Q: What chemical problem does this site on a bacterial DUF86 domain-containing protein pose?

A: A nanobody must cover a largely nonpolar helical surface while accommodating the polar and charged groups around it. All structures and binding effects here are computed estimates that only experiments could confirm.

Q: These are the sequences, numbered sequentially rather than by an antibody scheme.

Target: MDRRLQNLENNIAELRELKAGYSFSDIKRDKKKEWALRYGLLESIQIVIDLSCHLAVHQNLGNAETYSECIQLLGKFDIINQELEDRLVGMAGLRNILVHEYVAVDVERLVEFLDHLDDFTAFANAVSEKFSE

Starting nanobody: QVQLVESGGGLVQAGGSLRLSCAASGYTSGILLMGWYRQAPGKERELVAGILVRLGITYYADSVKGRFTISRDNAKNTVYLQMNSLKPEDTAVYYCAASNDDLENADYWGQGTQVTVSS

Predicted starting complex, target first:
Amino acid sequence: MDRRLQNLENNIAELRELKAGYSFSDIKRDKKKEWALRYGLLESIQIVIDLSCHLAVHQNLGNAETYSECIQLLGKFDIINQELEDRLVGMAGLRNILVHEYVAVDVERLVEFLDHLDDFTAFANAVSEKFSE
Amino acid sequence: QVQLVESGGGLVQAGGSLRLSCAASGYTSGILLMGWYRQAPGKERELVAGILVRLGITYYADSVKGRFTISRDNAKNTVYLQMNSLKPEDTAVYYCAASNDDLENADYWGQGTQVTVSS
């Protein structure tokens, strides 16, 4: 298994544990949990981007000038479906604002985003066979 | 080619409210971020609020958090800025902006709408 895929799966497992174990109020009151949420999401999105760009190069899918274009190439060649592509491209935008720690994305919005962790699992499943071959 | 048209600016008393609208038209399918910047006389343009159009996640500058709300209506390509509890320091030209990438380097800008808050 590719180490980036393993790291993504581990990150998603930690984020699911955070979602299952704590309320919004618990996370908001504990700065360490808020850091874990923000960093876990940031790193997971970055791994999706890195794997997408890696596959675009190694499968010779085309030229990508931006991170979102790497993801779009995977959709163009049906490595991921169009619905998943659309949501993952949106996550590239979220990644950009998460690296700006002074931009106040409300913790409530990030906790709500934990309801969408299946998108990362779907991505990992969709690309995992490319690394087994 | 994206065109952004702001509306809703005007003169309001301190403590009052205004709602700004921004309609996007043209080739909008690549937009990831829409938002509002403002520029007061003699100051640099600053981010006010933004929305990730595909995810619906909103973000705000600290100076407006809790007072301003950005939203997107069911009719696509229009964003709103609801400004409550307005202060004289909110006086500025408000610009709608849109980006395929990072709003700090917005690809498209509206003409701006003046908001003036009198004490």

Each candidate edits the parent, the best nanobody so far. Are leucine 32 to phenylalanine, threonine 58 to serine and tyrosine 59 to glutamate predicted to be tolerated?

A: No, predicted affinity falls sharply. In the parent, CDR2's Tyr59 rests against target Ile97, Ala104 and Val105, while Leu32 and Thr58 only graze the target. A charge may suit that nonpolar patch poorly, but no reliable pose emerges to show which edit matters.

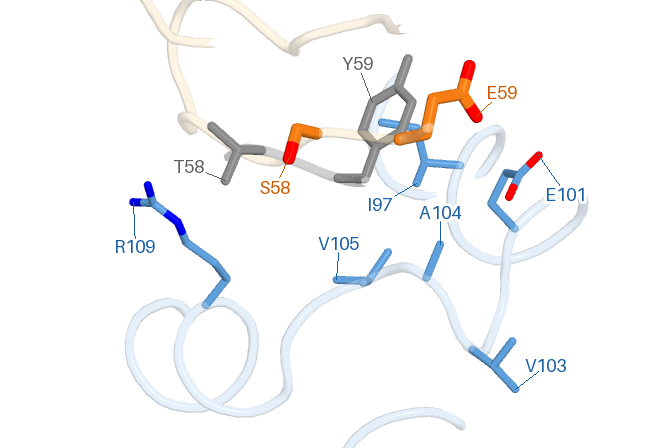
Tyrosine 59 to glutamate and threonine 58 to serine near target Ile97, Val105 and Arg109, with old side chains gray, new ones orange and target residues blue. Only one of the repeated predictions is pictured each time, with dashes for its possible hydrogen bonds; the discussion ignores those that don't recur across predictions.

Q: Is the candidate with tyrosine 59 to tryptophan and aspartate 101 to glutamine predicted to bind better?

A: Yes, predicted better, and it becomes the parent. Trp59 covers the same patch with a larger ring. In CDR3, Gln101 hydrogen-bonds to target Asn96, as aspartate did, now through backbone. CDR1's Leu32 also settles against target Ala92 and Gly93. Either edit could be responsible.

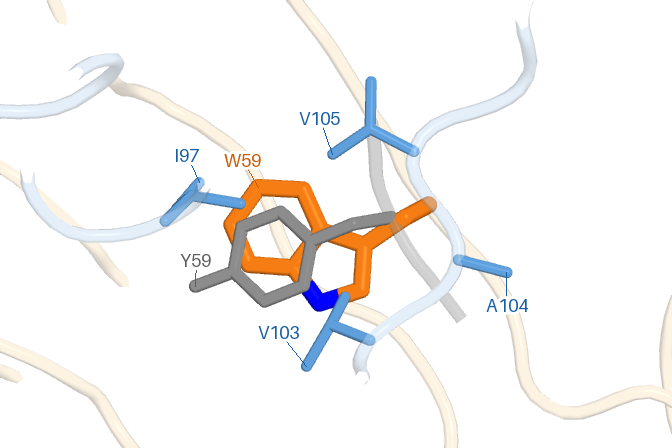
Tyrosine 59 to tryptophan beside target Ile97, Ala104 and Val105.

Q: Is predicted binding better after leucine 32 to tyrosine, tryptophan 59 to tyrosine and aspartate 102 to serine, or not?

A: Not. It is predicted to be far worse. The parent's Leu32 fits against target Val89, Ala92 and Gly93, and its Asp102 meets target His100. Tyrosine might crowd position 32, though without a dependable pose that is conjecture.

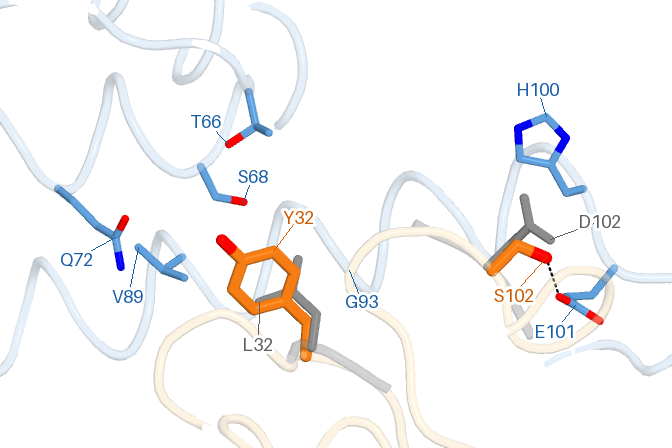
Leucine 32 to tyrosine and aspartate 102 to serine near target Val89, Gly93 and His100.

Q: In which direction do threonine 28 to isoleucine, leucine 32 to isoleucine and tryptophan 59 to tyrosine push predicted binding?

A: Downward, so the parent stays. Ile32 keeps target Val89 but loses Ala92 and Gly93, perhaps because branching nearer the backbone fits less well. Tyr59 still covers target Ile97 and Val105, and position 28 makes no lasting contact either way.

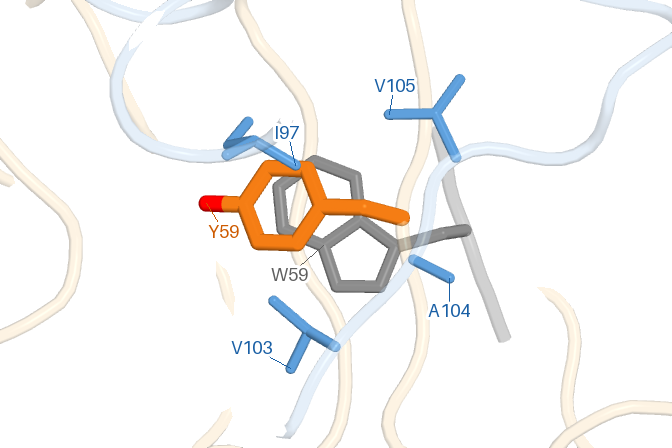
Tryptophan 59 to tyrosine beside target Ile97, Val103 and Val105.

Q: Summarise the consequence of leucine 32 to glutamate, leucine 55 to proline and isoleucine 57 to leucine.

A: Greatly reduced predicted binding, with no trustworthy pose. In the parent, CDR2's Leu55 and Ile57 both lean on target Leu94. Proline could distort that loop, and glutamate would bring charge to the nonpolar surface under Leu32.

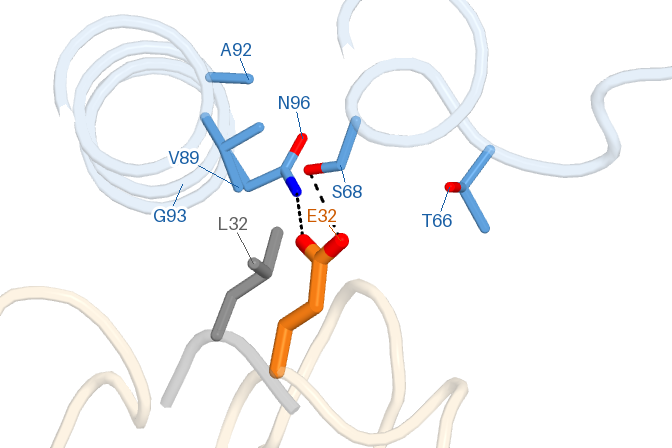
Leucine 32 to glutamate near target Val89, Ala92 and Gly93.

Q: Is leucine 52 to valine tolerated without loss of predicted affinity?

A: Yes, predicted affinity even improves, and the edit is kept. This CDR2 leucine touched target Gly93, Leu94 and Ile97; valine sits against Gly90 and Gly93. Glycines leave a helix face flat, so a shorter side chain may allow a closer approach. The binder's Leu32 and Leu33 also gain contacts, with target Ser68 and Gly93 respectively.

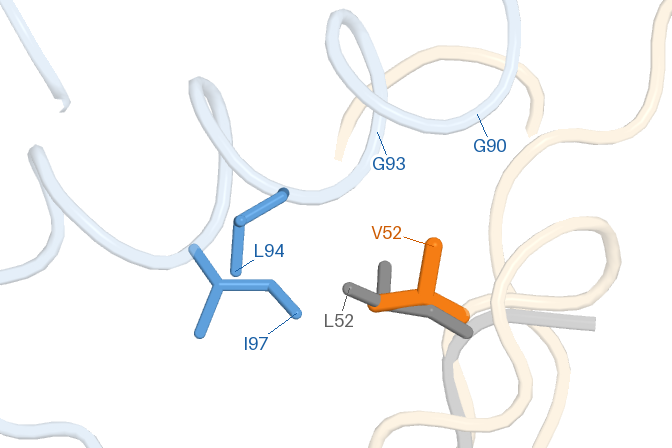
Leucine 52 to valine beside target Gly90, Gly93, Leu94 and Ile97.

Q: Do leucine 33 to asparagine, threonine 58 to proline and tryptophan 59 to tyrosine make the better predicted binder?

A: Yes, predicted better, and all three carry forward. Leu33 offered only nonpolar contact with target Gly93 and Ile97, whereas Asn33 hydrogen-bonds to the Gly93 backbone and to Asn96. The binder's Gln101 also bonds to target Tyr67's backbone. These bonds plausibly outweigh Tyr59's reduced coverage, while Pro58 remains peripheral.

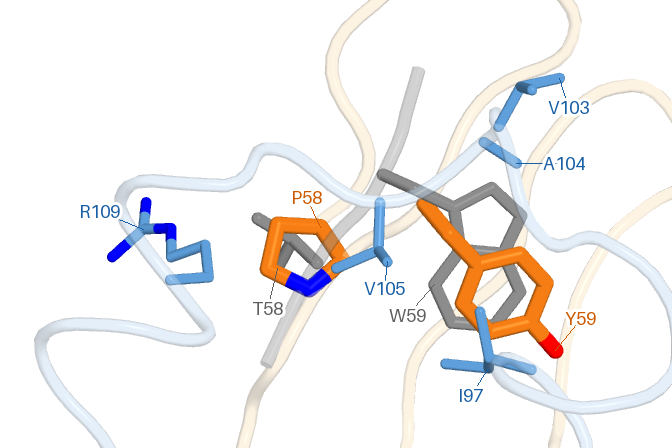
Tryptophan 59 to tyrosine and threonine 58 to proline near target Ile97, Val105 and Arg109.

Q: Is binding expected to be better after glycine 30 to asparagine, leucine 32 to glutamine and valine 53 to threonine?

A: No, it is expected to be much worse. Gly30's backbone bond to target Ser68 disappears, and polar Gln32 merely brushes the surface where leucine nestled. The binder's Asn33 loses its bond to target Asn96, suggesting that CDR1 is unsettled. Position 53 stays out of steady contact.

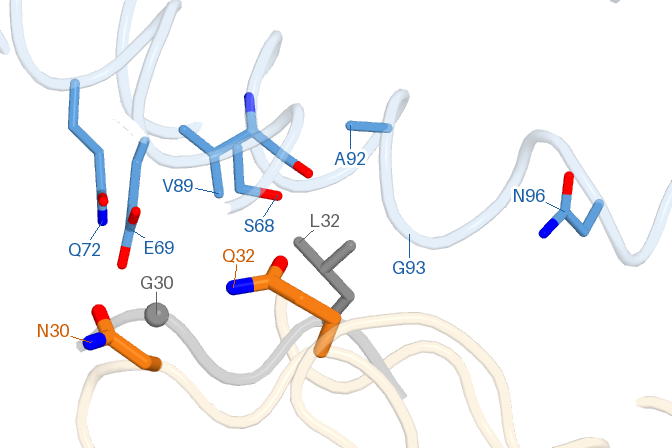
Leucine 32 to glutamine and glycine 30 to asparagine near target Ser68, Gln72 and Val89.

Q: Which way do leucine 32 to tyrosine and asparagine 100 to aspartate move predicted binding?

A: Steeply downward. Tyr32 leaves target Ala92 and hydrogen-bonds to Asp86, but the pose shifts and the binder's Asn33 loses both its bonds. The ring may be too bulky for leucine's place. Position 100 makes only glancing contact before and after, though its new charge could contribute.

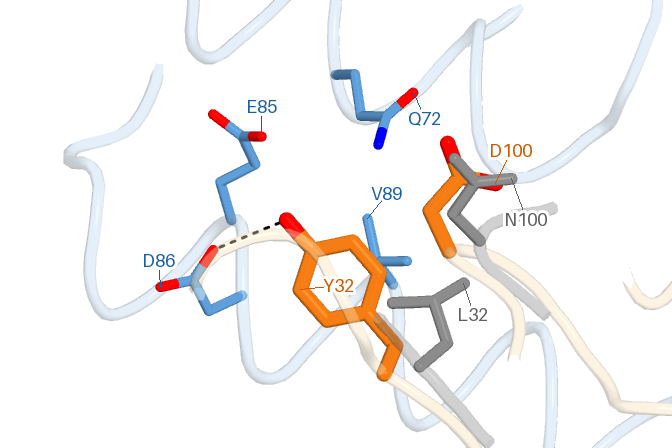
Leucine 32 to tyrosine and asparagine 100 to aspartate near target Asp86 and Val89, with the old binder laid onto the new pose.

Q: Summarise the effect of leucine 103 to isoleucine, asparagine 105 to threonine and alanine 106 to proline.

A: Enhanced predicted binding, making this the parent. In CDR3, Ile103 keeps target His100 and trades Asn96 for Ile97, a more natural nonpolar partner. Its neighbour Glu104 gains a hydrogen bond to target Tyr102. Positions 105 and 106 make no persistent contact, but might shape the loop.

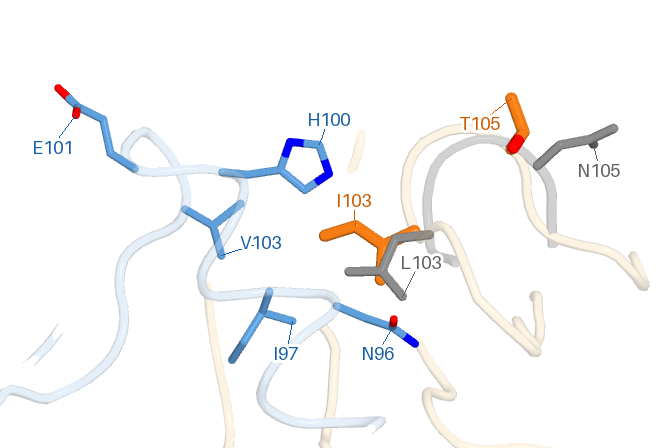
Leucine 103 to isoleucine and asparagine 105 to threonine near target Asn96, Ile97 and His100.

Q: Does the model tolerate glycine 30 to valine, arginine 54 to asparagine and glutamine 101 to tryptophan?

A: No, much predicted affinity is lost. In CDR2, Asn54 bonds to target Asp86's backbone but forfeits arginine's salt bridge to that residue and its contact with Val89 and Gly90. Trp101 reaches target Glu65 yet drops the bond to Tyr67. Val30's new contacts with target Ser68 and Glu69 apparently cannot compensate.

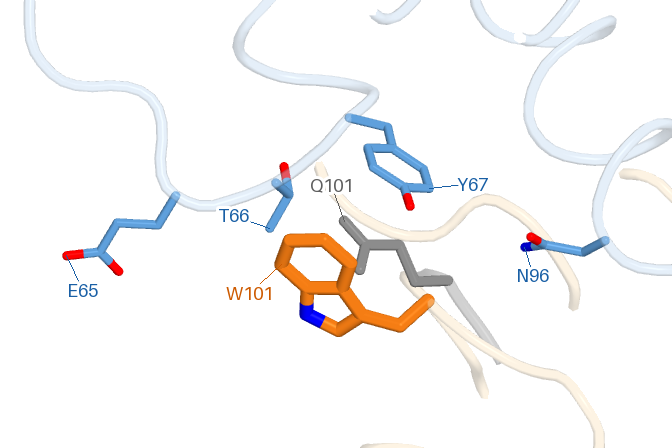
Glutamine 101 to tryptophan beside target Glu65, Thr66, Tyr67 and Asn96.

Q: Is the asparagine 100 to arginine candidate predicted to be the better binder?

A: No, predicted comparable, so the parent stands. Asparagine skimmed target Thr66 and Asn96; arginine lies against Thr66 and forms a salt bridge with Glu65. The binder's Leu32 meanwhile loses target Val89. A surface salt bridge competes with water and may add little.

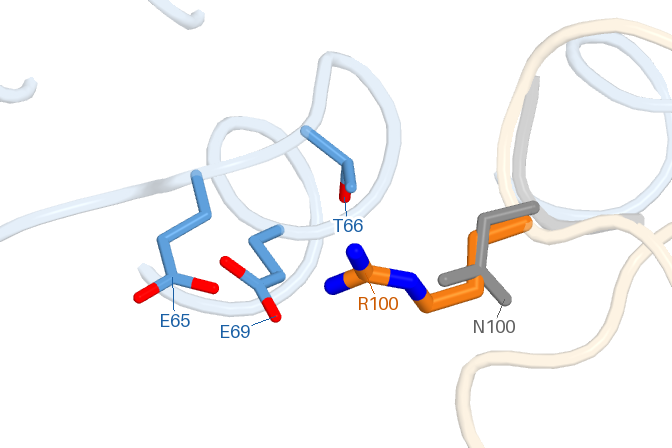
Asparagine 100 to arginine near target Glu65, Thr66 and Glu69.

Q: Is predicted binding better after leucine 32 to glutamine, arginine 54 to tyrosine and leucine 55 to methionine, or not?

A: Not. The prediction is far worse. Gln32 bonds to target Ser68 and Asn96 but leaves Gly93. Tyr54 gives up the salt bridge with target Asp86 and reaches Phe113 and Asp119, while Met55 moves from Gly90 and Leu94 toward His116. The new contacts seem a poor substitute for CDR2's original seating.

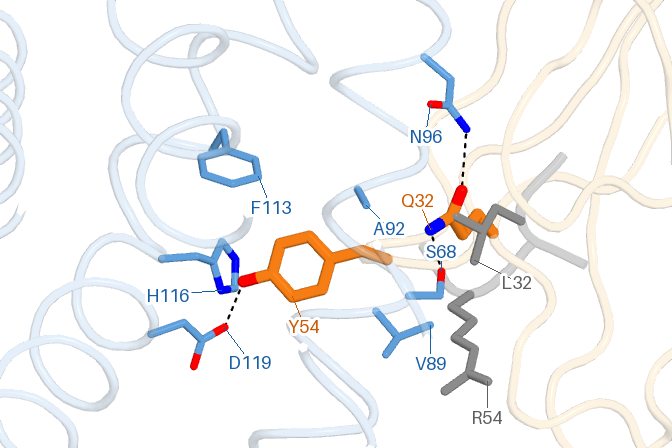
Leucine 32 to glutamine and arginine 54 to tyrosine near target Ser68, Asn96, Phe113 and Asp119.

Q: In which direction do threonine 28 to leucine, serine 99 to isoleucine and asparagine 100 to arginine push predicted binding?

A: Upward, and all three are kept. Arg100 now pairs with both Glu65 and Glu69 of the target. Ile99 just reaches target Asn96, where serine had no regular contact, and position 28 still has none. Since arginine alone made little difference, its companions probably matter, perhaps by positioning CDR3.

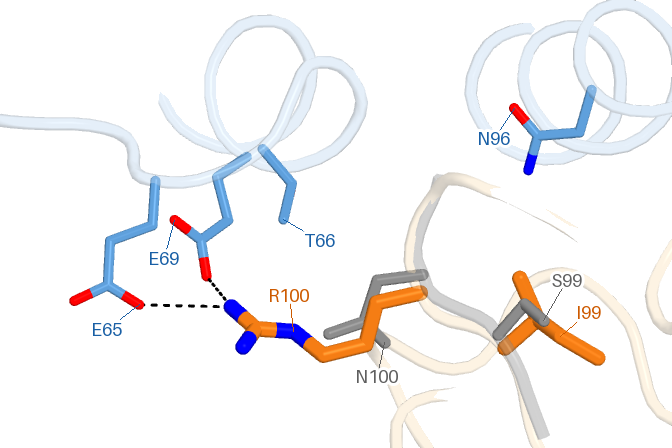
Asparagine 100 to arginine and serine 99 to isoleucine near target Glu65, Glu69 and Asn96.

Q: Summarise the consequence of glycine 30 to threonine and asparagine 33 to histidine.

A: Reduced predicted binding. His33 preserves asparagine's bonds to target Gly93 and Asn96, and Thr30 meets Glu69 where glycine grazed Ser68. However, the binder's Val52 loses target Leu94 and its Ile103 loses Ile97, so the added bulk may loosen packing elsewhere.

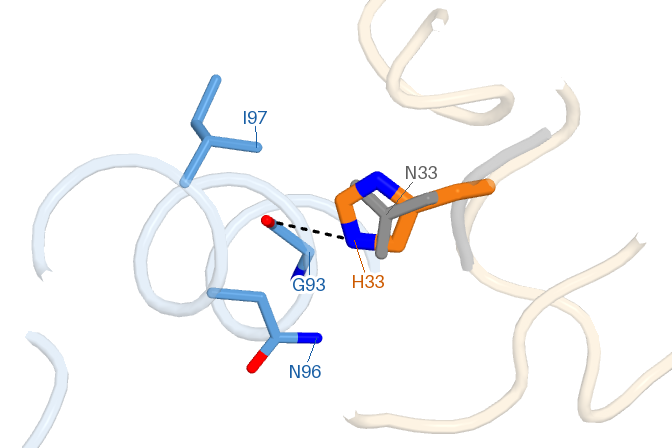
Asparagine 33 to histidine beside target Gly93, Asn96 and Ile97.

Q: Which design is best overall?

A: The candidate that adds Leu28, Ile99 and Arg100, which has a confidently modelled interface and is predicted to bind far better than the start.

Its sequence: QVQLVESGGGLVQAGGSLRLSCAASGYLSGILNMGWYRQAPGKERELVAGIVVRLGIPYYADSVKGRFTISRDNAKNTVYLQMNSLKPEDTAVYYCAAIRQDIETPDYWGQGTQVTVSS

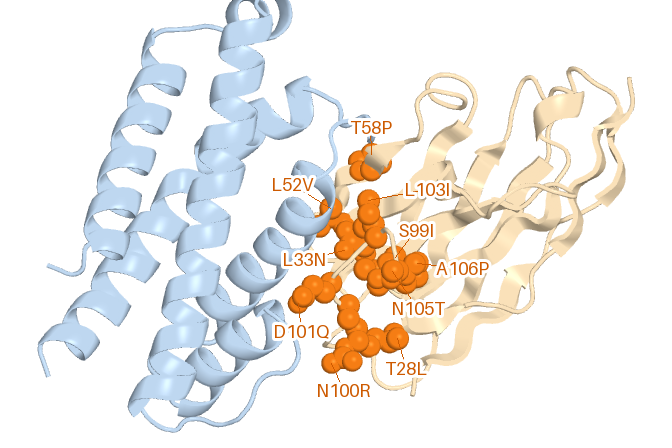
The final complex, with the target pale blue, the binder pale orange and side chains differing from the start as orange spheres.

Q: What does this target want from a binder?

A: The predictions favor compact nonpolar side chains against the target's helix around Gly90, Gly93 and Leu94: Leu32, Leu55 and especially Val52, whose benefit is seen in isolation. They favor an aromatic residue at binder position 59 and Ile103 to cover target Ile97.

Polar contacts complete the modelled interface. Binder Asn33 and Gln101 bond to target Asn96 and to backbone groups, while binder Arg54 pairs with target Asp86, and binder Arg100 with target Glu65 and Glu69.

The predictions discourage replacing the binder's Gly30, Leu32, Arg54 or Leu55, although those changes always come with other edits. They also caution against gaining a hydrogen bond or salt bridge at the cost of close packing on the helix.